The target is an archaeal methionine aminopeptidase: MEDLEKWRKAGKIAREALEYGASLVKNGAKIREVCDKIDAKIIELGAKPAWPTQIGLDATAAHFTPENDDESVFKDNLVCLDVGAHVDGCIGDNALTIDLSGKYSDIIKASEEALKNAIKVLQVGTTLGEIGKTIQETIESFGLSPIRNLSGHGLSPWEIHDKPSIPNHDTNDTRKLEKDQIIAIEPFATNGAGLIYEADHGNIFSLIDVKPIRSPYAREILNYIGENYKNLPFTTRWLIKQFGPGKTNLAINEMMRNGMLHAYPPLVEKNKGMVAVFEKTILIGDKIEILT

The starting design is an 81-residue minibinder: MKLSLGQFYGLHMKKLRRAFIESGKKGLGEAAYEVFKIFAEVLDEDSVNSAINLVQAYIKDRKEAEKIVRKAYRKAKKLVQ

This is the structural model for those sequences.
């Protein structure tokens, strides 16, 4: 396994940053400041953020991170916290959920037990359908639903979402886990419909194509994105700190118009049901190894 | 332009949801076809199976979902031949 030490380091740092972040998620804490502290902790620990720290409040499952001027605080939320770290493109991807209201312990337990049970069946040759079935049956035993249009995934160097896509529901997919795959298992549980869709707008993007840009400001920001983030997701909040909001917004709009960026809008539960997730990154060796 | 499997999955998720709301089961095939057209040059069996799993979020029976998806895939594949 090439770069295994880098995968282990990234996984350990992602876990430590997630644990640190969990200690900051409290009623009254500014959400933007918590995200910034977590991203800084990853760097302090010797890695780089693989994406901006994501906060999913209540019905929002993923892909939210505060704007640069967001002054909102946690207030009795069900909080999905998703933290990723990388070492030279080797990624540790993990998440947990915190219930600040005390009302949703069943949703948290459903997701957490689904992850635990899914890990128990993992080995070389486990079918993806077995994983999805285990997740669905566990969550449904709590009277809740998995989010069926979200999935776990493989990871490879500089690729957060690689094959295989791992279902969170019973699909009878006969494809099998292979030796040396690195995967994320991330069961989402909800008291809603079990489907998500994208919100209209977000502030997380990734670079998918490099084209000539004539605007000097957009060209400068493009070079900065390429140097610091490569193809990994970034937030406009990070760019605004460096370049200010006007220059950043103009550059992002131009790159979007030219097909250079992929957008990651927040993912919201169809019926506004509450959402919990737990996620770990796992190496499928002769013995499985939990990296986060 | 180089698109990832995560971006393929995300676009499928978006179009399948909209199509199901607007047209039910019939809309799923058209949505899958539209996404496969965009990704026609880089598709493989993993992407097909991922699309089947996504359609199964709306149609539980895998045989029915596979029929819908593979029809859309074959139609899209002809565009690159």
């Amino acid at each position: 396994m090439e770069d295994l030490e880098k995968w282990r380091k990234a996984g350990k740092i992602a876990r430590e940053a997630l644990e640190y972040g969990a200690s900051l998620v409290k009623n009254g804490a500014k959400i933007r400041e918590v995200c910034d502290k977590i991203d800084a902790k990853i760097i302090e620990l010797g890695a780089k953020p693989a994406w901006p720290t994501q906060i999913g409040l209540d019905a929002t499952a993923a892909h939210f991170t505060p704007e640069n001027d967001d002054e909102s605080v946690f207030k009795d939320n069900l909080v999905c916290l998703d933290v990723g770290a990388h070492v030279d493109g080797c990624i540790g991807d993990n998440a947990l959920t915190i219930d600040l209201s005390g009302k949703y312990s069943d949703i948290i337990k459903a997701s957490e037990e689904a992850l635990k049970n899914a890990i128990k069946v993992l080995q070389v040759g486990t079918t993806l359908g077995e994983i999805g079935k285990t997740i669905q049956e566990t969550i449904e035993s709590f009277g809740l639903s998995p989010i069926r249009n979200l999935s776990g995934h493989g990871l490879s160097p500089w690729e957060i979402h690689d094959k295989p896509s791992i279902p969170n529901h019973d699909t009878n997919d006969t494809r099998k886990l292979e030796k040396d795959q690195i995967i994320a298992i991330e069961p989402f549980a909800t008291n809603g419909a079990g489907l998500i869709y994208e919100a209209d707008h977000g502030n997380i993007f990734s670079l998918i194509d490099v084209k000539p840009i004539r605007s000097p400001y957009a060209r400068e920001i493009l070079n900065y994105i390429g140097e610091n983030y490569k193809n990994l997701p970034f937030t406009t909040r990070w760019l605004i700190k460096q370049f200010g909001p006007g220059k950043t917004n103009l550059a992002i709009n131009e790159m979007m118009r030219n097909g250079m960026l992929h957008a990651y809008p927040p993912l919201v539960e169809k019926n506004k049901g509450m959402v919990a997730v737990f996620e770990k990154t796992i190496l499928i060796g002769d013995k499985i190894e939990i990296l986060t | 332009m180089k698109l990832s499997l995560g971006q393929f999955y995300g676009l499928h998720m978006k179009k399948l949801r909209r199509a199901f709301i607007e047209s039910g089961k019939k809309g799923l095939g058209e949505a899958a076809y539209e996404v496969f057209k965009i990704f026609a040059e880089v598709l493989d069996e993993d992407s097909v199976n991922s699309a089947i799993n996504l359609v199964q979020a709306y149609i539980k029976d895998r045989k029915e979902a596979e029929k819908i998806v593979r029809k859309a895939y074959r139609k899209a594949k002809k565009l690159v031949q």

Every structure and effect described here comes from computational prediction rather than measurement.

Does N53→Y favour predicted binding or disfavour it? It strongly disfavours it. In the binder's third helix, N53 hydrogen-bonds to target T171 and D173 and makes a backbone hydrogen bond with target H169. With tyrosine, no reliable binding arrangement emerges. The large ring probably cannot fit where the compact amide meets its polar partners. The starting design remains the parent sequence.

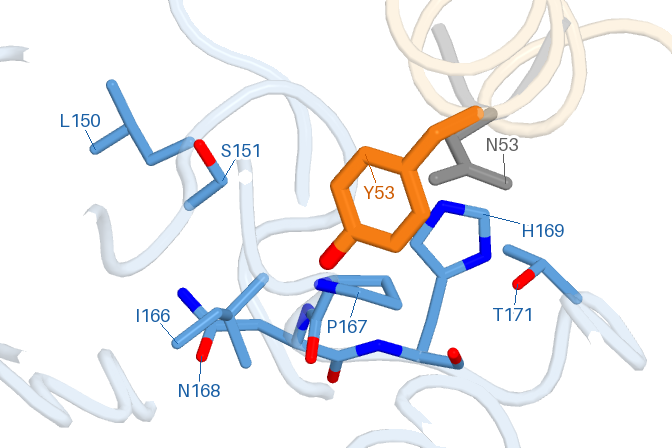
N53→Y laid onto the parent's pose, with the old side chain in gray, the new one in orange and target residues, including H169 and T171, in blue. Dashes in these pictures mark polar contacts in a single prediction; the text goes by what most predictions agree on, which may be fewer bonds.

How does R62→D affect recognition of the target? Predicted recognition suffers badly, so R62 stays. From the fourth helix, this arginine hydrogen-bonds to the backbone of target T171 and rests against N172 and D173. The variant cannot be placed with confidence. Aspartate lacks arginine's reach and hydrogen-bond donors, and its charge may be unwelcome near target D173.

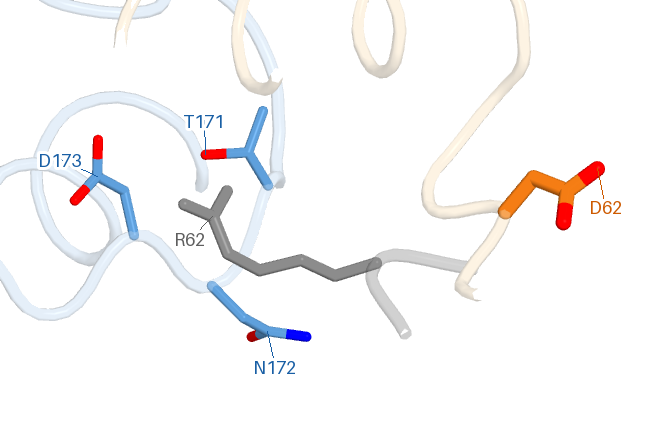
R62→D laid onto the parent's pose, beside target T171, N172 and D173.

Does the N49→D design show enhanced affinity over the parent sequence? No, predicted affinity is comparable, and the substitution is not kept. N49, in the third helix, lies against target R175. Aspartate preserves that contact and adds a salt bridge, while binder Q7 gains a contact with target I208. However, the new negative charge sits close to target D173, which may cancel the benefit.

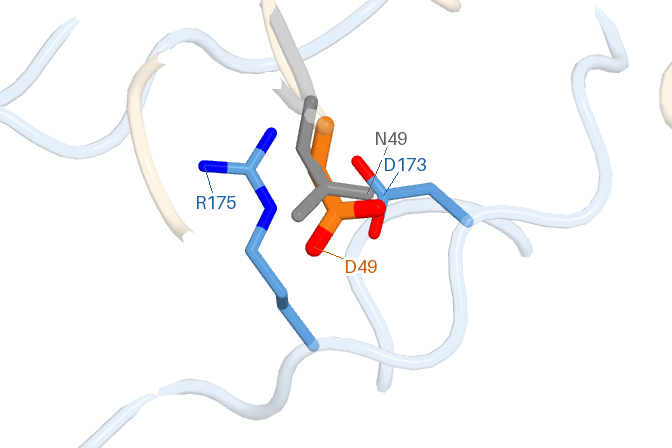
N49→D with target D173 and R175.

Would D46→Q make this a better or a worse binder? A much worse one, by prediction. D46, in the third helix, touches target K163 and forms a salt bridge with target R175. Glutamine is polar but neutral, and this design has no dependable pose, which suggests that the charge matters beside these two basic residues.

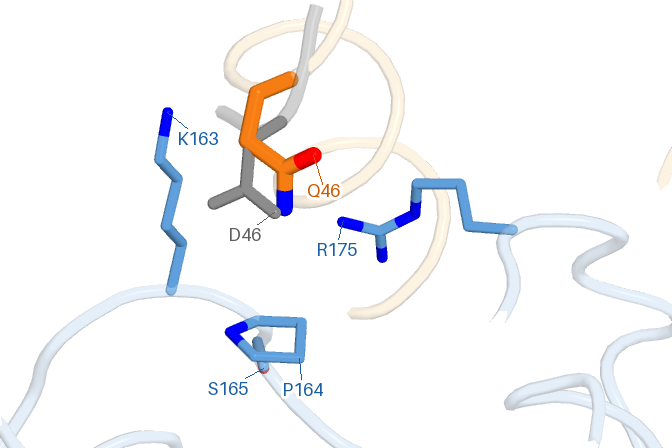
D46→Q laid onto the parent's pose, near target K163 and R175.

Does D46→Y favour binding or disfavour it? It is predicted to disfavour binding heavily. A ring could in principle lie along target K163 or R175, but it cannot replace the salt bridge, and again the complex is uncertain. Two quite different neutral replacements now point to a need for the acid, and D46 is retained.

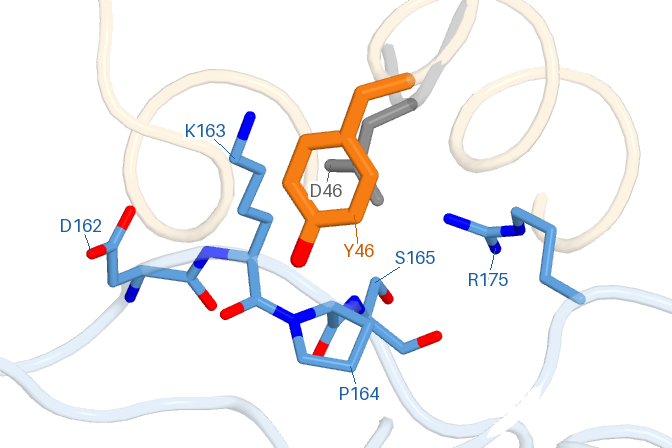
D46→Y laid onto the parent's pose, near target D162, K163 and R175.

What would you expect R62→N to do to recognition? Modelled recognition falls sharply, with no trustworthy pose. Asparagine is neutral, so charge repulsion cannot explain both results at this position. More likely, arginine's length or positive charge is needed to engage the target loop at T171 to D173.

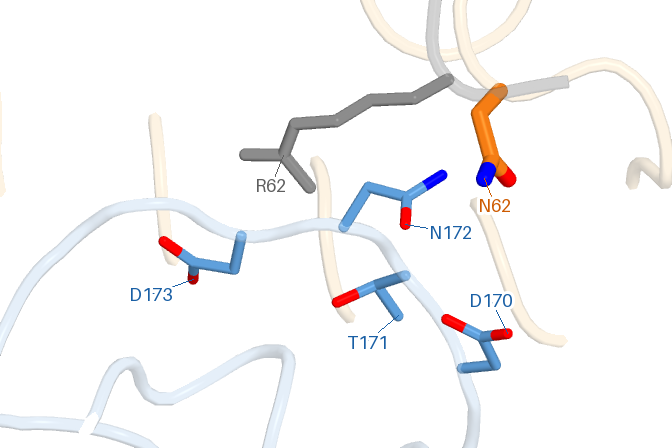
R62→N laid onto the parent's pose, alongside target D170 through D173.

Is affinity enhanced over the parent sequence with A57→W? No, predicted affinity is greatly diminished. A57, in the third helix, sits against target R148 and makes a backbone hydrogen bond with it. The variant finds no convincing placement, perhaps because such a close approach leaves little room for tryptophan.

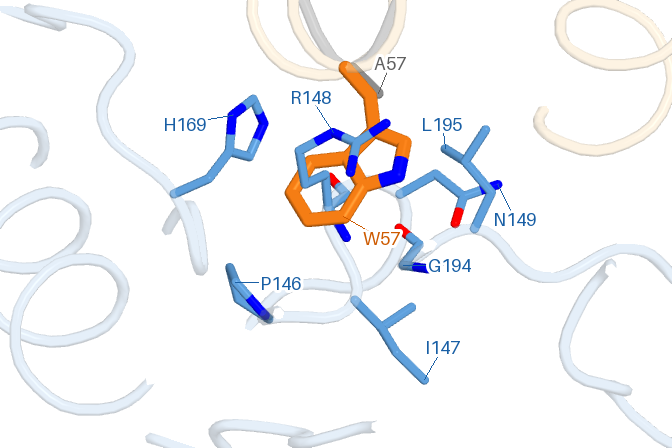
A57→W laid onto the parent's pose, among target R148, N149, H169 and L195.

Can you judge whether Q56→F makes a better or a worse binder? A far worse one is predicted. Q56, also in the third helix, leans on target T171 and hydrogen-bonds to its backbone. Phenylalanine's contacts cannot be read reliably, but its side chain cannot form that bond, a plausible reason for the loss.

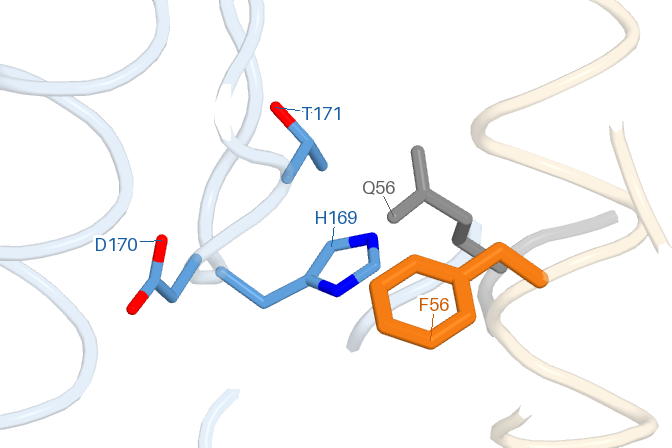
Q56→F with target H169, D170 and T171.

Is binding favoured or disfavoured by A57→F? Strongly disfavoured, in the prediction. As with tryptophan, alanine's close fit against target R148 gives way to an uncertain complex. Even the smaller ring appears too bulky. The parent sequence is still the starting design.

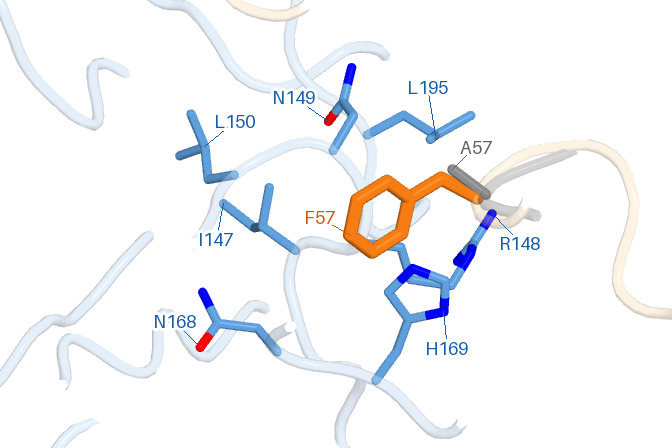
A57→F laid onto the parent's pose, among target R148, N149, L150 and L195.

How well does the binder recognise the target after N49→E? Predicted recognition improves, and this design becomes the parent sequence. Like asparagine, glutamate rests on target R175. Like the aspartate tried earlier, it is near target D173, yet it forms no salt bridge with R175, so local contacts do not explain its advantage. The benefit may lie elsewhere: new salt bridges join binder K14 to target E198 and binder D46 to target K163, although binder R62 loses touch with target D173.

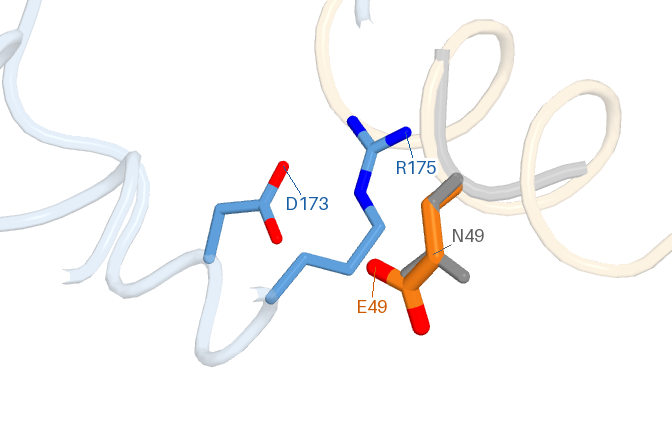
N49→E with target D173 and R175.

Does S47→Y enhance affinity over this new parent sequence? Yes, predicted affinity is enhanced, and Y47 is carried forward with E49. The serine, in the third helix, has no consistent target contact, whereas tyrosine lies against target K163. An aromatic ring suits the hydrocarbon stretch of a lysine, which may account for the gain. The first helix adjusts too: binder G6 gains a backbone-to-backbone hydrogen bond with target H161, binder L5 leaves target H161 and D162, and binder K14 loses its bridge to target E198.

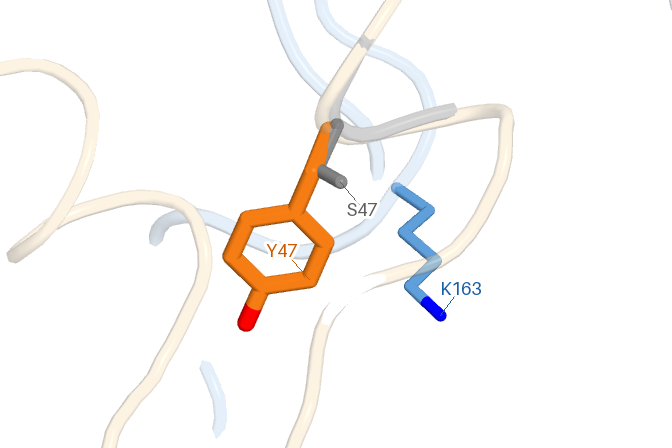
S47→Y with target K163.

Does K75→E turn this into a better or a worse binder? Neither; predicted binding stays comparable, and K75 is kept. Neither residue at this fourth-helix position makes lasting contact with the target, which probably explains why reversing the charge matters so little.

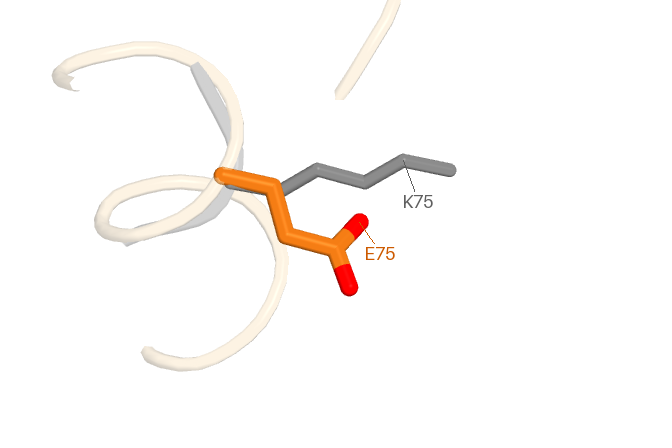
K75→E, with no target residue close enough to be drawn.

Would S50→D favour binding or disfavour it? It favours predicted binding and joins the parent sequence. S50, in the third helix, only grazes target S165 and R175. Aspartate settles against S165 and forms a salt bridge with R175, apparently outweighing the nearby negative charge of target D173.

The pose also shifts, so the bridge may not be the whole explanation. Binder L3 now meets target I208, and binder Y9 trades its hydrogen bond to the target N149 backbone for contacts with D162 and K163. Binder L5 leaves target K163, and binder G6 loses its bond to target H161.

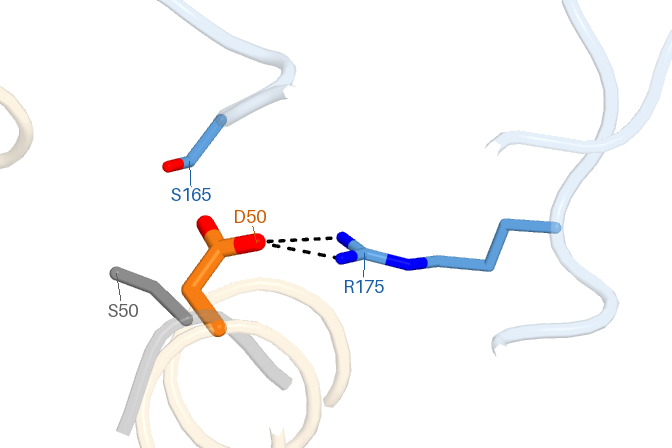
S50→D with target S165 and R175.

What effect does G6→H have on recognition? Predicted recognition suffers greatly, and G6 stays. This first-helix glycine only brushes target E159, H161 and D162, while histidine presses against target H161 and Y264 and the pose moves. Binder L5 gains contact with target D162, binder M13 meets target I196, and binder Y9 hydrogen-bonds to target S165. Meanwhile, binder L3 loses target I208, and Y9 comes away from target D162 and K163. These exchanges do not clearly explain so large a drop, though the added bulk may push the helix into a poorer position.

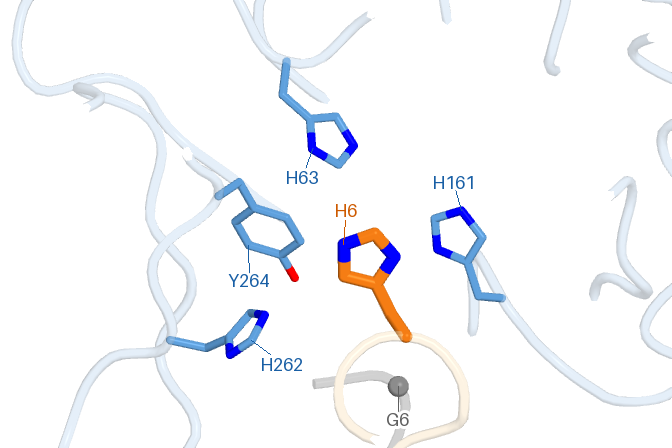
G6→H, with the parent laid onto the new pose, near target H63, H161, H262 and Y264.

The best design overall, predicted to bind far better than the start, carries S47→Y + N49→E + S50→D: MKLSLGQFYGLHMKKLRRAFIESGKKGLGEAAYEVFKIFAEVLDEDYVEDAINLVQAYIKDRKEAEKIVRKAYRKAKKLVQ

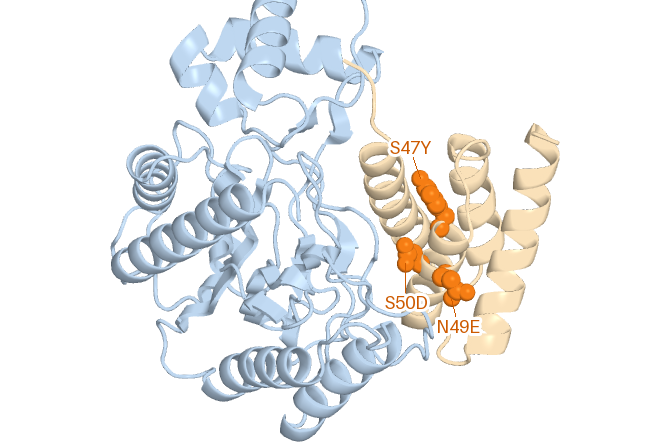
The whole final complex, with the target in pale blue, the binder in pale orange and the substituted side chains as orange spheres.

Against this target, the predictions favour a binder whose third helix presents acidic side chains to target K163 and R175. Binder D46 forms salt bridges with both, D50 bridges to R175, and at position 49 glutamate serves better than asparagine or aspartate. A tyrosine at binder position 47 adds a useful contact with the target lysine. The target loop around T171 calls for hydrogen-bonding partners of suitable reach, supplied by the binder's N53 and Q56 amides and its long, basic R62.

The predictions also favour keeping binder positions 6 and 57 small. The changes to avoid are placing rings at those two sites, replacing N53 or Q56 with aromatics, neutralising D46, and exchanging R62 for a short acid or amide.